# Changing a nanobody against a GIY-YIG domain protein

The target is a GIY-YIG domain-containing protein from Eubacteriales, possibly a single domain of it.

Target sequence: MDRARKKELLQQFKEMKPEMGVYMFKSINTNTVYLGCDKNIKATINGDRFKLNSKNHRCKKLQKDWNENKEENFEIKMVEVLPYDKDESKVDYSEDLKILLEICKDRFIEENVEEI

The site comprises a helical stretch of mixed charged and hydrophobic residues, a short strand and neighbouring loops. The binder is a 126-residue nanobody whose binding loops are CDR1, CDR2 and CDR3.

Starting sequence: EVQLVESGGGLVQPGGSLRLSCAASGFTSSGSSLIHWVRRAPGKGEELVARILRGSGNTYYADSVKGRFTISADISKNTAYLQMNSLRVEDTAVYYCARHSLPGSYGYGGGLVLHWGQGTLVTVSS

Modelled complex:
């Protein structure tokens, strides 16, 4: 396999393994945080922003805050990234993601930030 | 460097009590708030005994120990405890504490990394 083909396959591999982990929408004005986990954080954040802008997000407290304080009053980012295992036979990260989410939630409690 | 050191094991008669301690050092603070006690009896696999989320205080207990064991944590001492009451012969095991590290450095062993102490032996025998 030549170098050009190998580089192309590596790029496809990277695109097939989106970053997974824990993300947040943290409101500066209310000192609250909405947390979630997913196998594709970037796509999930974009989907949540779309729902919030369309007034169709399932978290009513987050939706109200978004409407009143606008997006610029939120810190929206990855909180922790869960790396993929080198052993590619591991394909189910559901429990790892749930554990990581609980750790992140507990971190905000220790920092006196209210989870919604 | 992350270290977990268990202590408090020993020989006790059935019905007795022991208090295990798990002192942690080298953990970067708040992210590693989930602490487990796991035991391994002779010839048997690992059994999750109890766990605690240090910040919230939320706990879980295996059915085999519920009502007899209590997990707690002292954040200021970075130490977790397992109070074991009404001990039975079946509780004889090496007890380990375990704690997740956050992904502060990505290695090629993905997923959450679970750090273990070296264990402390509990023997319940008359």
């Amino acid at each position: 396999m030549d170098r050009a083909r190998k580089k192309e396959l590596l790029q496809q591999f990277k695109e097939m393994k989106p970053e997974m982990g824990v993300y947040m929408f943290k409101s500066i004005n209310t000192n609250t945080v909405y947390l979630g986990c997913d196998k594709n954080i970037k796509a999930t954040i974009n989907g949540d922003r779309f729902k919030l802008n369309s007034k169709n997000h399932r978290c009513k407290k987050l939706q109200k805050d978004w409407n009143e304080n606008k997006e610029e009053n939120f810190e929206i980012k990855m909180v922790e990234v869960l790396p993929y295992d080198k052993d590619e036979s591991k394909v189910d990260y559901s429990e790892d993601l749930k554990i990581l989410l609980e750790i992140c939630k507990d971190r905000f409690i220790e920092e006196n930030v209210e989870e919604i | 460097e992350v270290q977990l050191v268990e202590s408090g094991g020993g020989l006790v008669q059935p019905g007795g009590s022991l208090r295990l301690s798990c002192a942690a050092s080298g953990f970067t603070s708040s992210g590693s708030s989930l602490i487990h006690w796991v035991r391994r009896a002779p010839g048997k696999g690992e059994e999750l005994v109890a766990r605690i989320l240090r910040g919230s205080g939320n706990t879980y207990y295996a059915d085999s120990v519920k009502g007899r064991f209590t997990i707690s944590a002292d954040i200021s001492k970075n130490t977790a405890y397992l109070q074991m009451n009404s001990l039975r012969v079946e509780d004889t095991a090496v007890y380990y504490c375990a704690r997740h590290s956050l992904p502060g450095s990505y290695g090629y062993g993905g997923g959450l990394v679970l750090h273990w102490g070296q264990g402390t032996l509990v023997t319940v025998s008359s």

All structures and binding outcomes here are computed predictions, not measurements. Numbering is sequential along each chain and follows no antibody scheme. Each mutant is made from, and compared with, the running best.

## 1. Proline 103 to arginine

Binder Pro103 lies in CDR3; its contacts are unknown because the starting design cannot be placed reliably. Is the arginine mutant worth pursuing for binding?

Result: Yes, it is predicted to bind better and becomes the running best. A pose emerges, with Arg103 just grazing target Pro83. That hardly explains the gain; removing proline's backbone constraint may matter more.

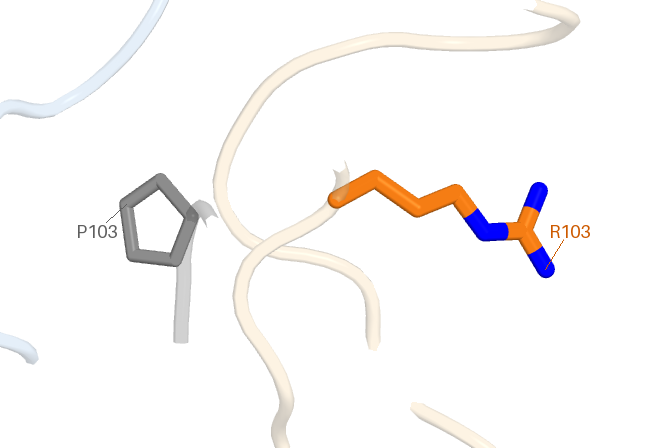
Proline 103 to arginine, with the old binder laid onto the new pose, old side chain gray and new orange; target residues, otherwise blue, are too distant to draw. In every panel, a dashed line is a polar contact in that particular model; the description keeps to bonds found in a majority of the models.

## 2. Leucine 34 to phenylalanine, serine 56 to arginine

In CDR1, Leu34 brushes target Ile99 and Ile103. In CDR2, Ser56 hydrogen-bonds to target Asp106 through backbone and side chain. Do these changes make a better binder?

Result: No, a far worse one in the prediction, with no dependable pose. Losing serine's hydroxyl or adding bulk could be responsible.

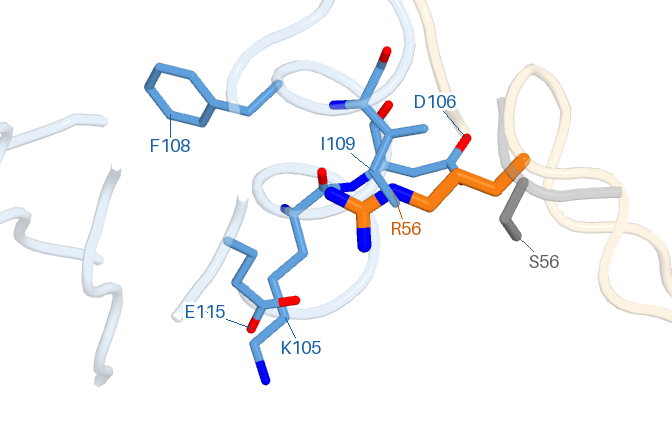
Serine 56 to arginine, overlaid on the earlier pose, near target Lys105, Asp106 and Ile109.

## 3. Glycine 104 to serine

Gly104 in CDR3 has no lasting target contact. Does serine push affinity up or down?

Result: Down, by prediction, and the pose becomes uncertain. Contacts do not explain this; this version of the loop may need glycine's flexibility.

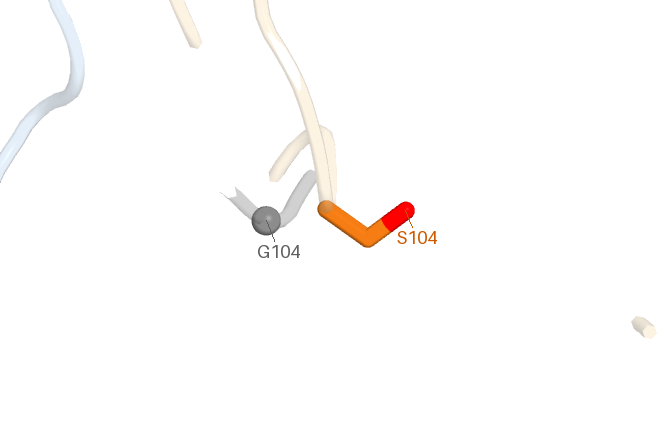
Glycine 104 to serine, with no target residue near enough to draw.

## 4. Leucine 53 to tyrosine, glycine 55 to arginine

In CDR2, Leu53 rests against target Asp106, and the Gly55 backbone hydrogen-bonds to it. Is this mutant worth pursuing?

Result: No, it is predicted to bind worse and cannot be placed confidently. Either larger side chain might distort the loop around the aspartate.

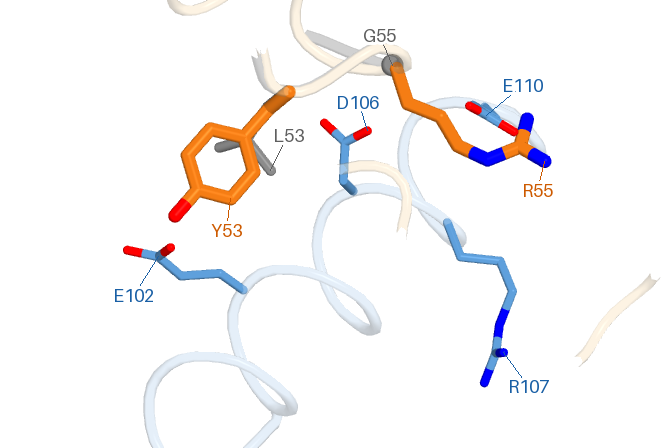
Leucine 53 to tyrosine and glycine 55 to arginine, overlaid on the earlier pose, near target Glu102, Asp106, Arg107 and Glu110.

## 5. Serine 33 to glycine, arginine 103 to proline

Ser33 in CDR1 lies against target Asp106 and hydrogen-bonds to it, while binder Arg103 grazes target Pro83. Does this pair improve the binder?

Result: No, modelled binding is worse and the pose unresolved. The pair removes a bonding hydroxyl and reverses the first change, so both may contribute.

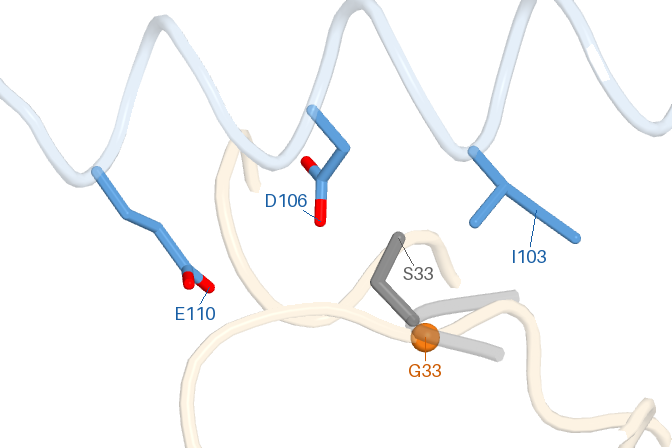
Serine 33 to glycine, near target Ile103, Asp106 and Glu110.

## 6. Glycine 111 to leucine

Gly111 in CDR3 lightly touches target Leu82 and Pro83. Does leucine move affinity up or down?

Result: Far down, in the prediction, without a reliable pose. Although those neighbours are hydrophobic, there may be no room for a side chain.

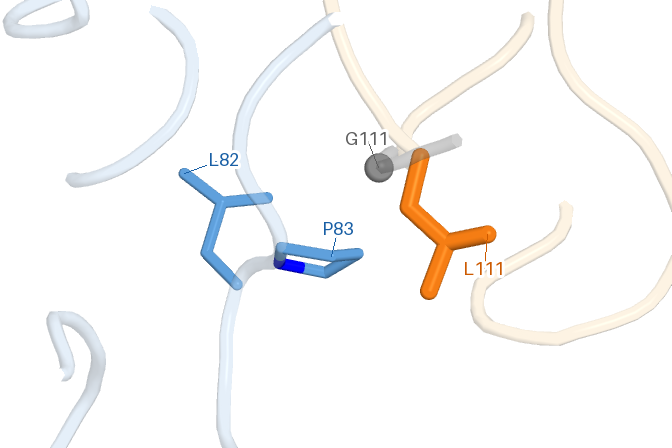
Glycine 111 to leucine, beside target Leu82 and Pro83.

## 7. Leucine 102 to isoleucine, glycine 111 to tryptophan

In CDR3, Leu102 sits against target Glu80 and Leu100, and Gly111 skims target Leu82 and Pro83. Is this combination worth pursuing?

Result: No, predicted binding is far worse, with no settled pose. Crowding at binder position 111 would fit the previous mutant, though isoleucine's branching could also hurt.

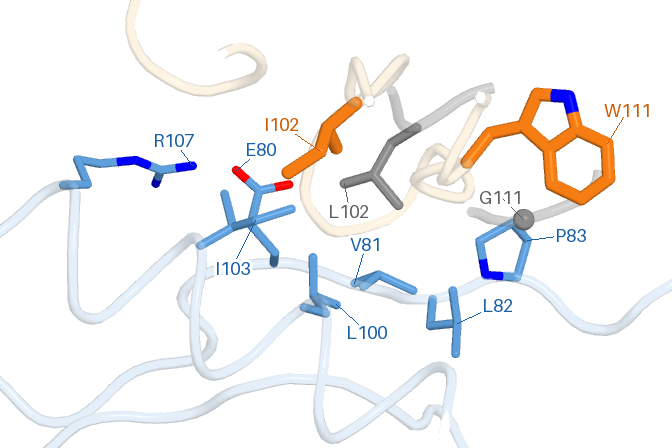
Leucine 102 to isoleucine and glycine 111 to tryptophan, near target Glu80, Leu82, Pro83 and Leu100.

## 8. Glycine 31 to aspartate, serine 56 to histidine

Gly31 in CDR1 brushes target Ile103, and binder Ser56 hydrogen-bonds to target Asp106. Do these changes make a better binder?

Result: No, it is computed to be far worse and lacks a trustworthy pose. A charge beside isoleucine or a ring replacing the hydroxyl could each be costly.

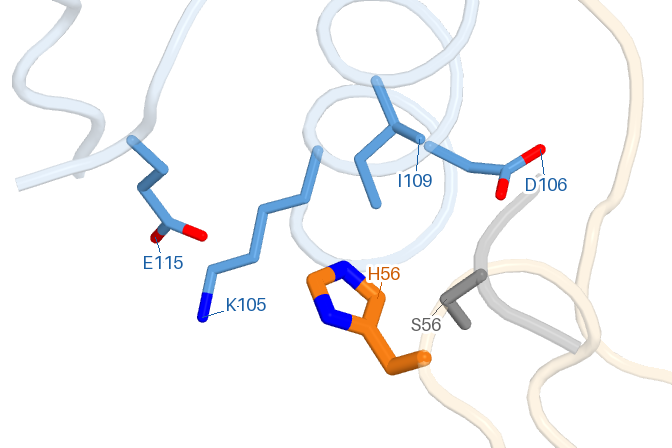
Serine 56 to histidine, near target Lys105, Asp106, Ile109 and Glu115.

## 9. Serine 56 to histidine

Now only binder Ser56, the partner of target Asp106, changes. Does histidine alone push affinity up or down?

Result: Sharply down, by prediction, again with no dependable pose. This change is enough by itself, probably because the small hydroxyl fits against the aspartate where a ring cannot.

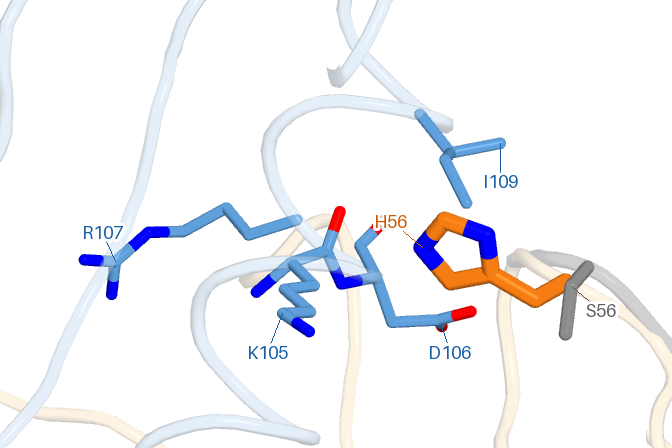
Serine 56 to histidine, overlaid on the earlier pose, near target Lys105, Asp106, Arg107 and Ile109.

## 10. Serine 30 to threonine

Ser30 in CDR1 makes glancing contact with target Glu80 and Arg107. Is the threonine mutant worth pursuing?

Result: Yes, it is predicted to bind better and becomes the running best, retaining Arg103. Thr30 hydrogen-bonds to target Arg107, and both it and binder Leu34 settle against target Ile103. Threonine's extra methyl group plausibly adds packing while the hydroxyl serves the polar neighbours.

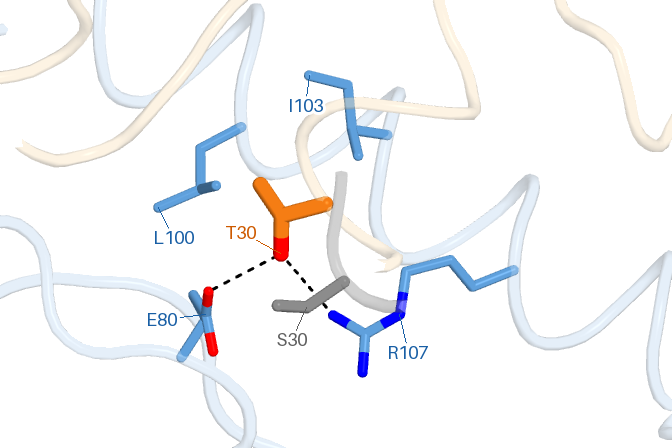
Serine 30 to threonine, near target Glu80, Leu100, Ile103 and Arg107.

## 11. Arginine 103 to glycine, glycine 104 to serine

In the running best, neither CDR3 residue touches the target consistently. Does changing both improve the binder?

Result: Yes, modelled binding improves, and both changes are kept. Gly103 grazes target Pro83 and Ser104 has no lasting contact, so contacts explain little. Since serine 104 was unfavorable beside arginine, the loop may benefit from a glycine at one of these positions.

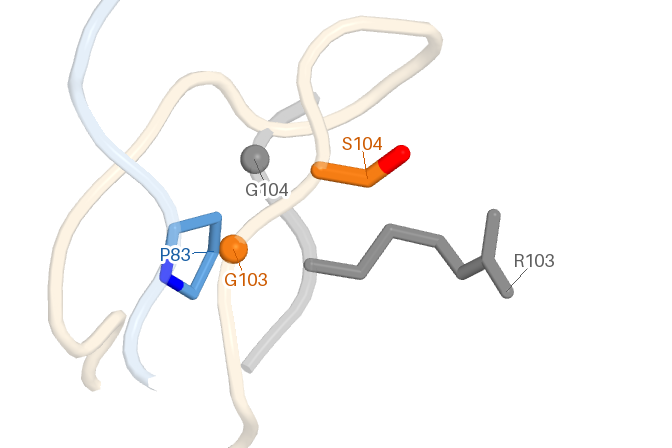
Arginine 103 to glycine and glycine 104 to serine, near target Pro83.

## 12. Glycine 110 to arginine

Gly110 in CDR3 skims target Pro83, Tyr84 and Asp85. Does arginine send affinity up or down?

Result: Far down, in the prediction. Arg110 finds no stable partner despite the nearby aspartate. Binder Gly111 loses its backbone hydrogen bond with target Pro83, and binder Leu112 loses its packing against target Leu82 and backbone bond to target Asp96. The long side chain probably displaces this stretch.

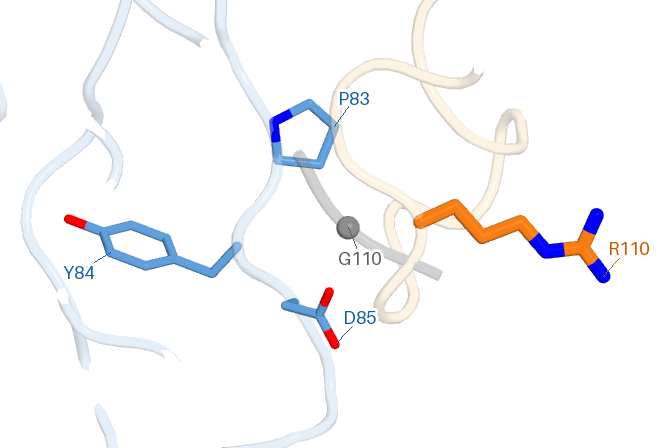
Glycine 110 to arginine, near target Pro83, Tyr84 and Asp85.

## 13. Threonine 30 to tyrosine, glycine 103 to glutamine

Binder Thr30 hydrogen-bonds to target Arg107, and binder Gly103 brushes target Pro83. Is this mutant worth pursuing?

Result: No, it is expected to bind far worse. Tyr30 leans on target Arg107 without the hydrogen bond, and Gln103 holds no contact. Binder Leu102 loses its packing against target Pro83, and binder Leu112 its backbone bond to target Asp96. Either larger residue might shift the interface.

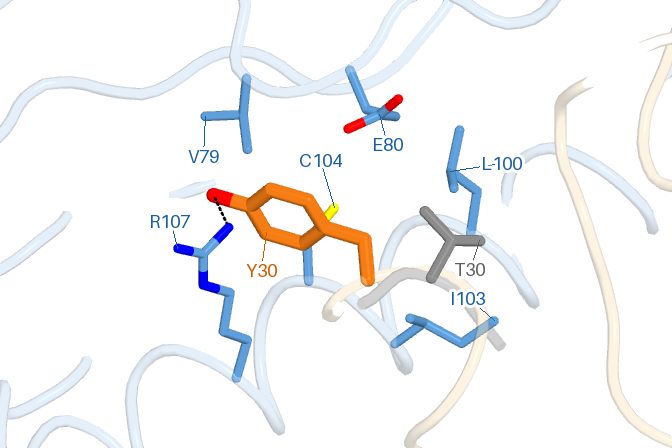
Threonine 30 to tyrosine, near target Glu80, Leu100, Ile103 and Arg107.

## 14. Leucine 53 to phenylalanine, glycine 109 to proline

Binder Leu53 rests on target Asp106, while Gly109 in CDR3 has no consistent contact. Do these changes make a better binder?

Result: Yes, by prediction, and both join the running best. Phe53 spreads across target Glu102, Ile103 and Asp106, and Pro109 grazes target Asp85. Binder Tyr106 and Gly107 gain backbone-to-backbone hydrogen bonds with target Tyr84 and Lys86 respectively, and the two tyrosines pack together. The ring may cover more helix while proline shapes CDR3, but their contributions are not separated.

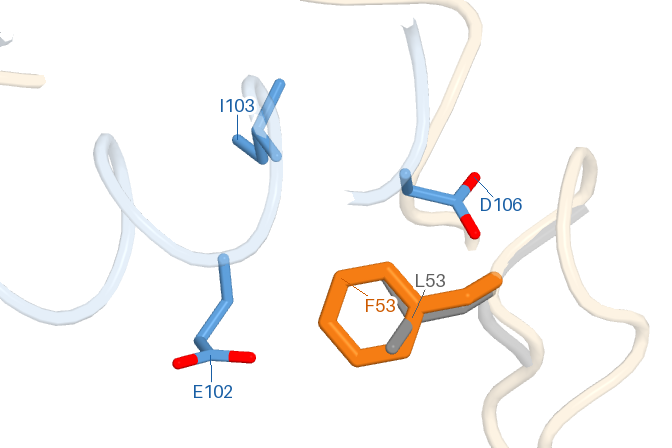
Leucine 53 to phenylalanine, near target Glu102, Ile103 and Asp106.

## 15. Threonine 30 to glutamine

Binder Thr30 now hydrogen-bonds to target Glu80 and Arg107 and rests against target Ile103. Does glutamine push affinity up or down?

Result: Steeply down, as modelled. Gln30 only brushes target Glu80 and Arg107. Packing is also lost between binder Ser29 and target Arg107, and between binder Leu102 and target Glu80. Glutamine is polar but probably too long here.

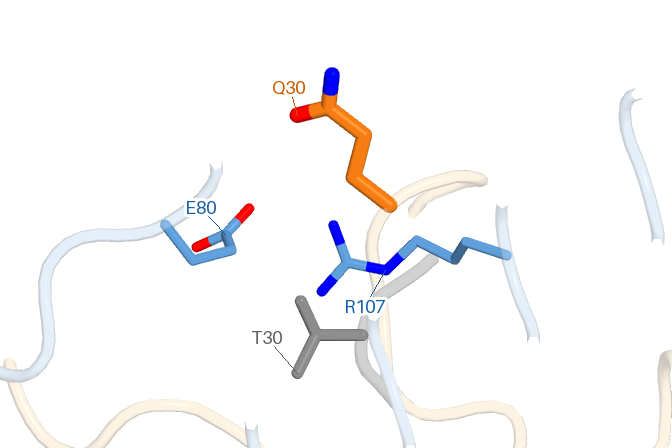
Threonine 30 to glutamine, with the old binder laid onto the new pose, near target Glu80 and Arg107.

## 16. Serine 56 to tryptophan, leucine 102 to tyrosine

Binder Ser56 hydrogen-bonds to target Asp106 and lies against target Ile109; binder Leu102 nestles among target Glu80, Pro83 and Leu100. Is this mutant worth pursuing?

Result: No, predicted binding is far worse, with no reliable pose. This fits the other Ser56 replacements, though tyrosine may also crowd its neighbours.

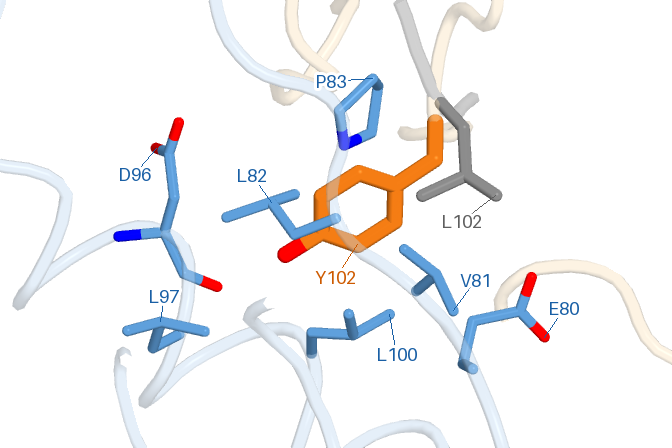
Leucine 102 to tyrosine, overlaid on the earlier pose, near target Glu80, Pro83, Asp96 and Leu100.

## What this target wants from a binder

The overall best is mutant 14, carrying Thr30, Phe53, Gly103, Ser104 and Pro109. It is predicted to bind far better than the start, with moderate confidence in its interface.

Final sequence: EVQLVESGGGLVQPGGSLRLSCAASGFTSTGSSLIHWVRRAPGKGEELVARIFRGSGNTYYADSVKGRFTISADISKNTAYLQMNSLRVEDTAVYYCARHSLGSSYGYPGGLVLHWGQGTLVTVSS

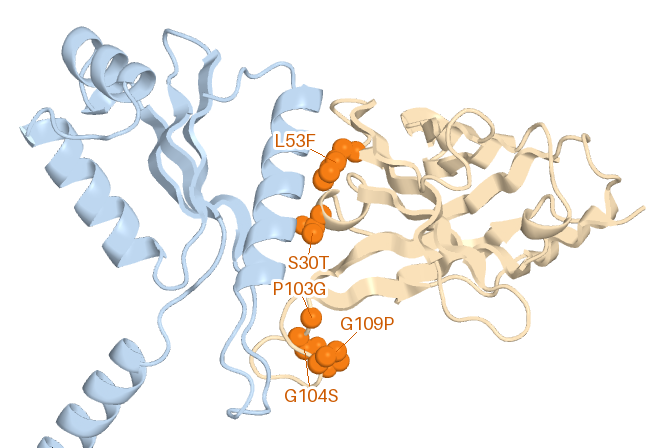
The whole final complex, target pale blue and binder pale orange, with side chains that differ from the start as orange spheres.

Along the target helix, the predictions favor surrounding Asp106 with hydrogen bonds from binder Ser33, Ser56 and the backbone of residues 54 to 56. Binder Arg54 adds a salt bridge to target Glu110. At binder position 30 they favor compact threonine, which bonds to target Glu80 and, like binder Ser29, to target Arg107. Hydrophobic binder residues Leu34 and Phe53 cover target Ile103.

Along the target loop from Pro83 to Lys86, they favor backbone hydrogen bonds from binder Tyr106, Gly107, Gly110 and Gly111. Leucines supply the flanking packing: binder Leu102 against target Glu80, Pro83 and Leu100, and binder Leu112 against target Leu82, Asp96 and Ile99.

The predictions disfavor large side chains at binder positions 30, 56, 110 and 111, and proline at 103. They also suggest keeping a glycine at binder position 103 or 104.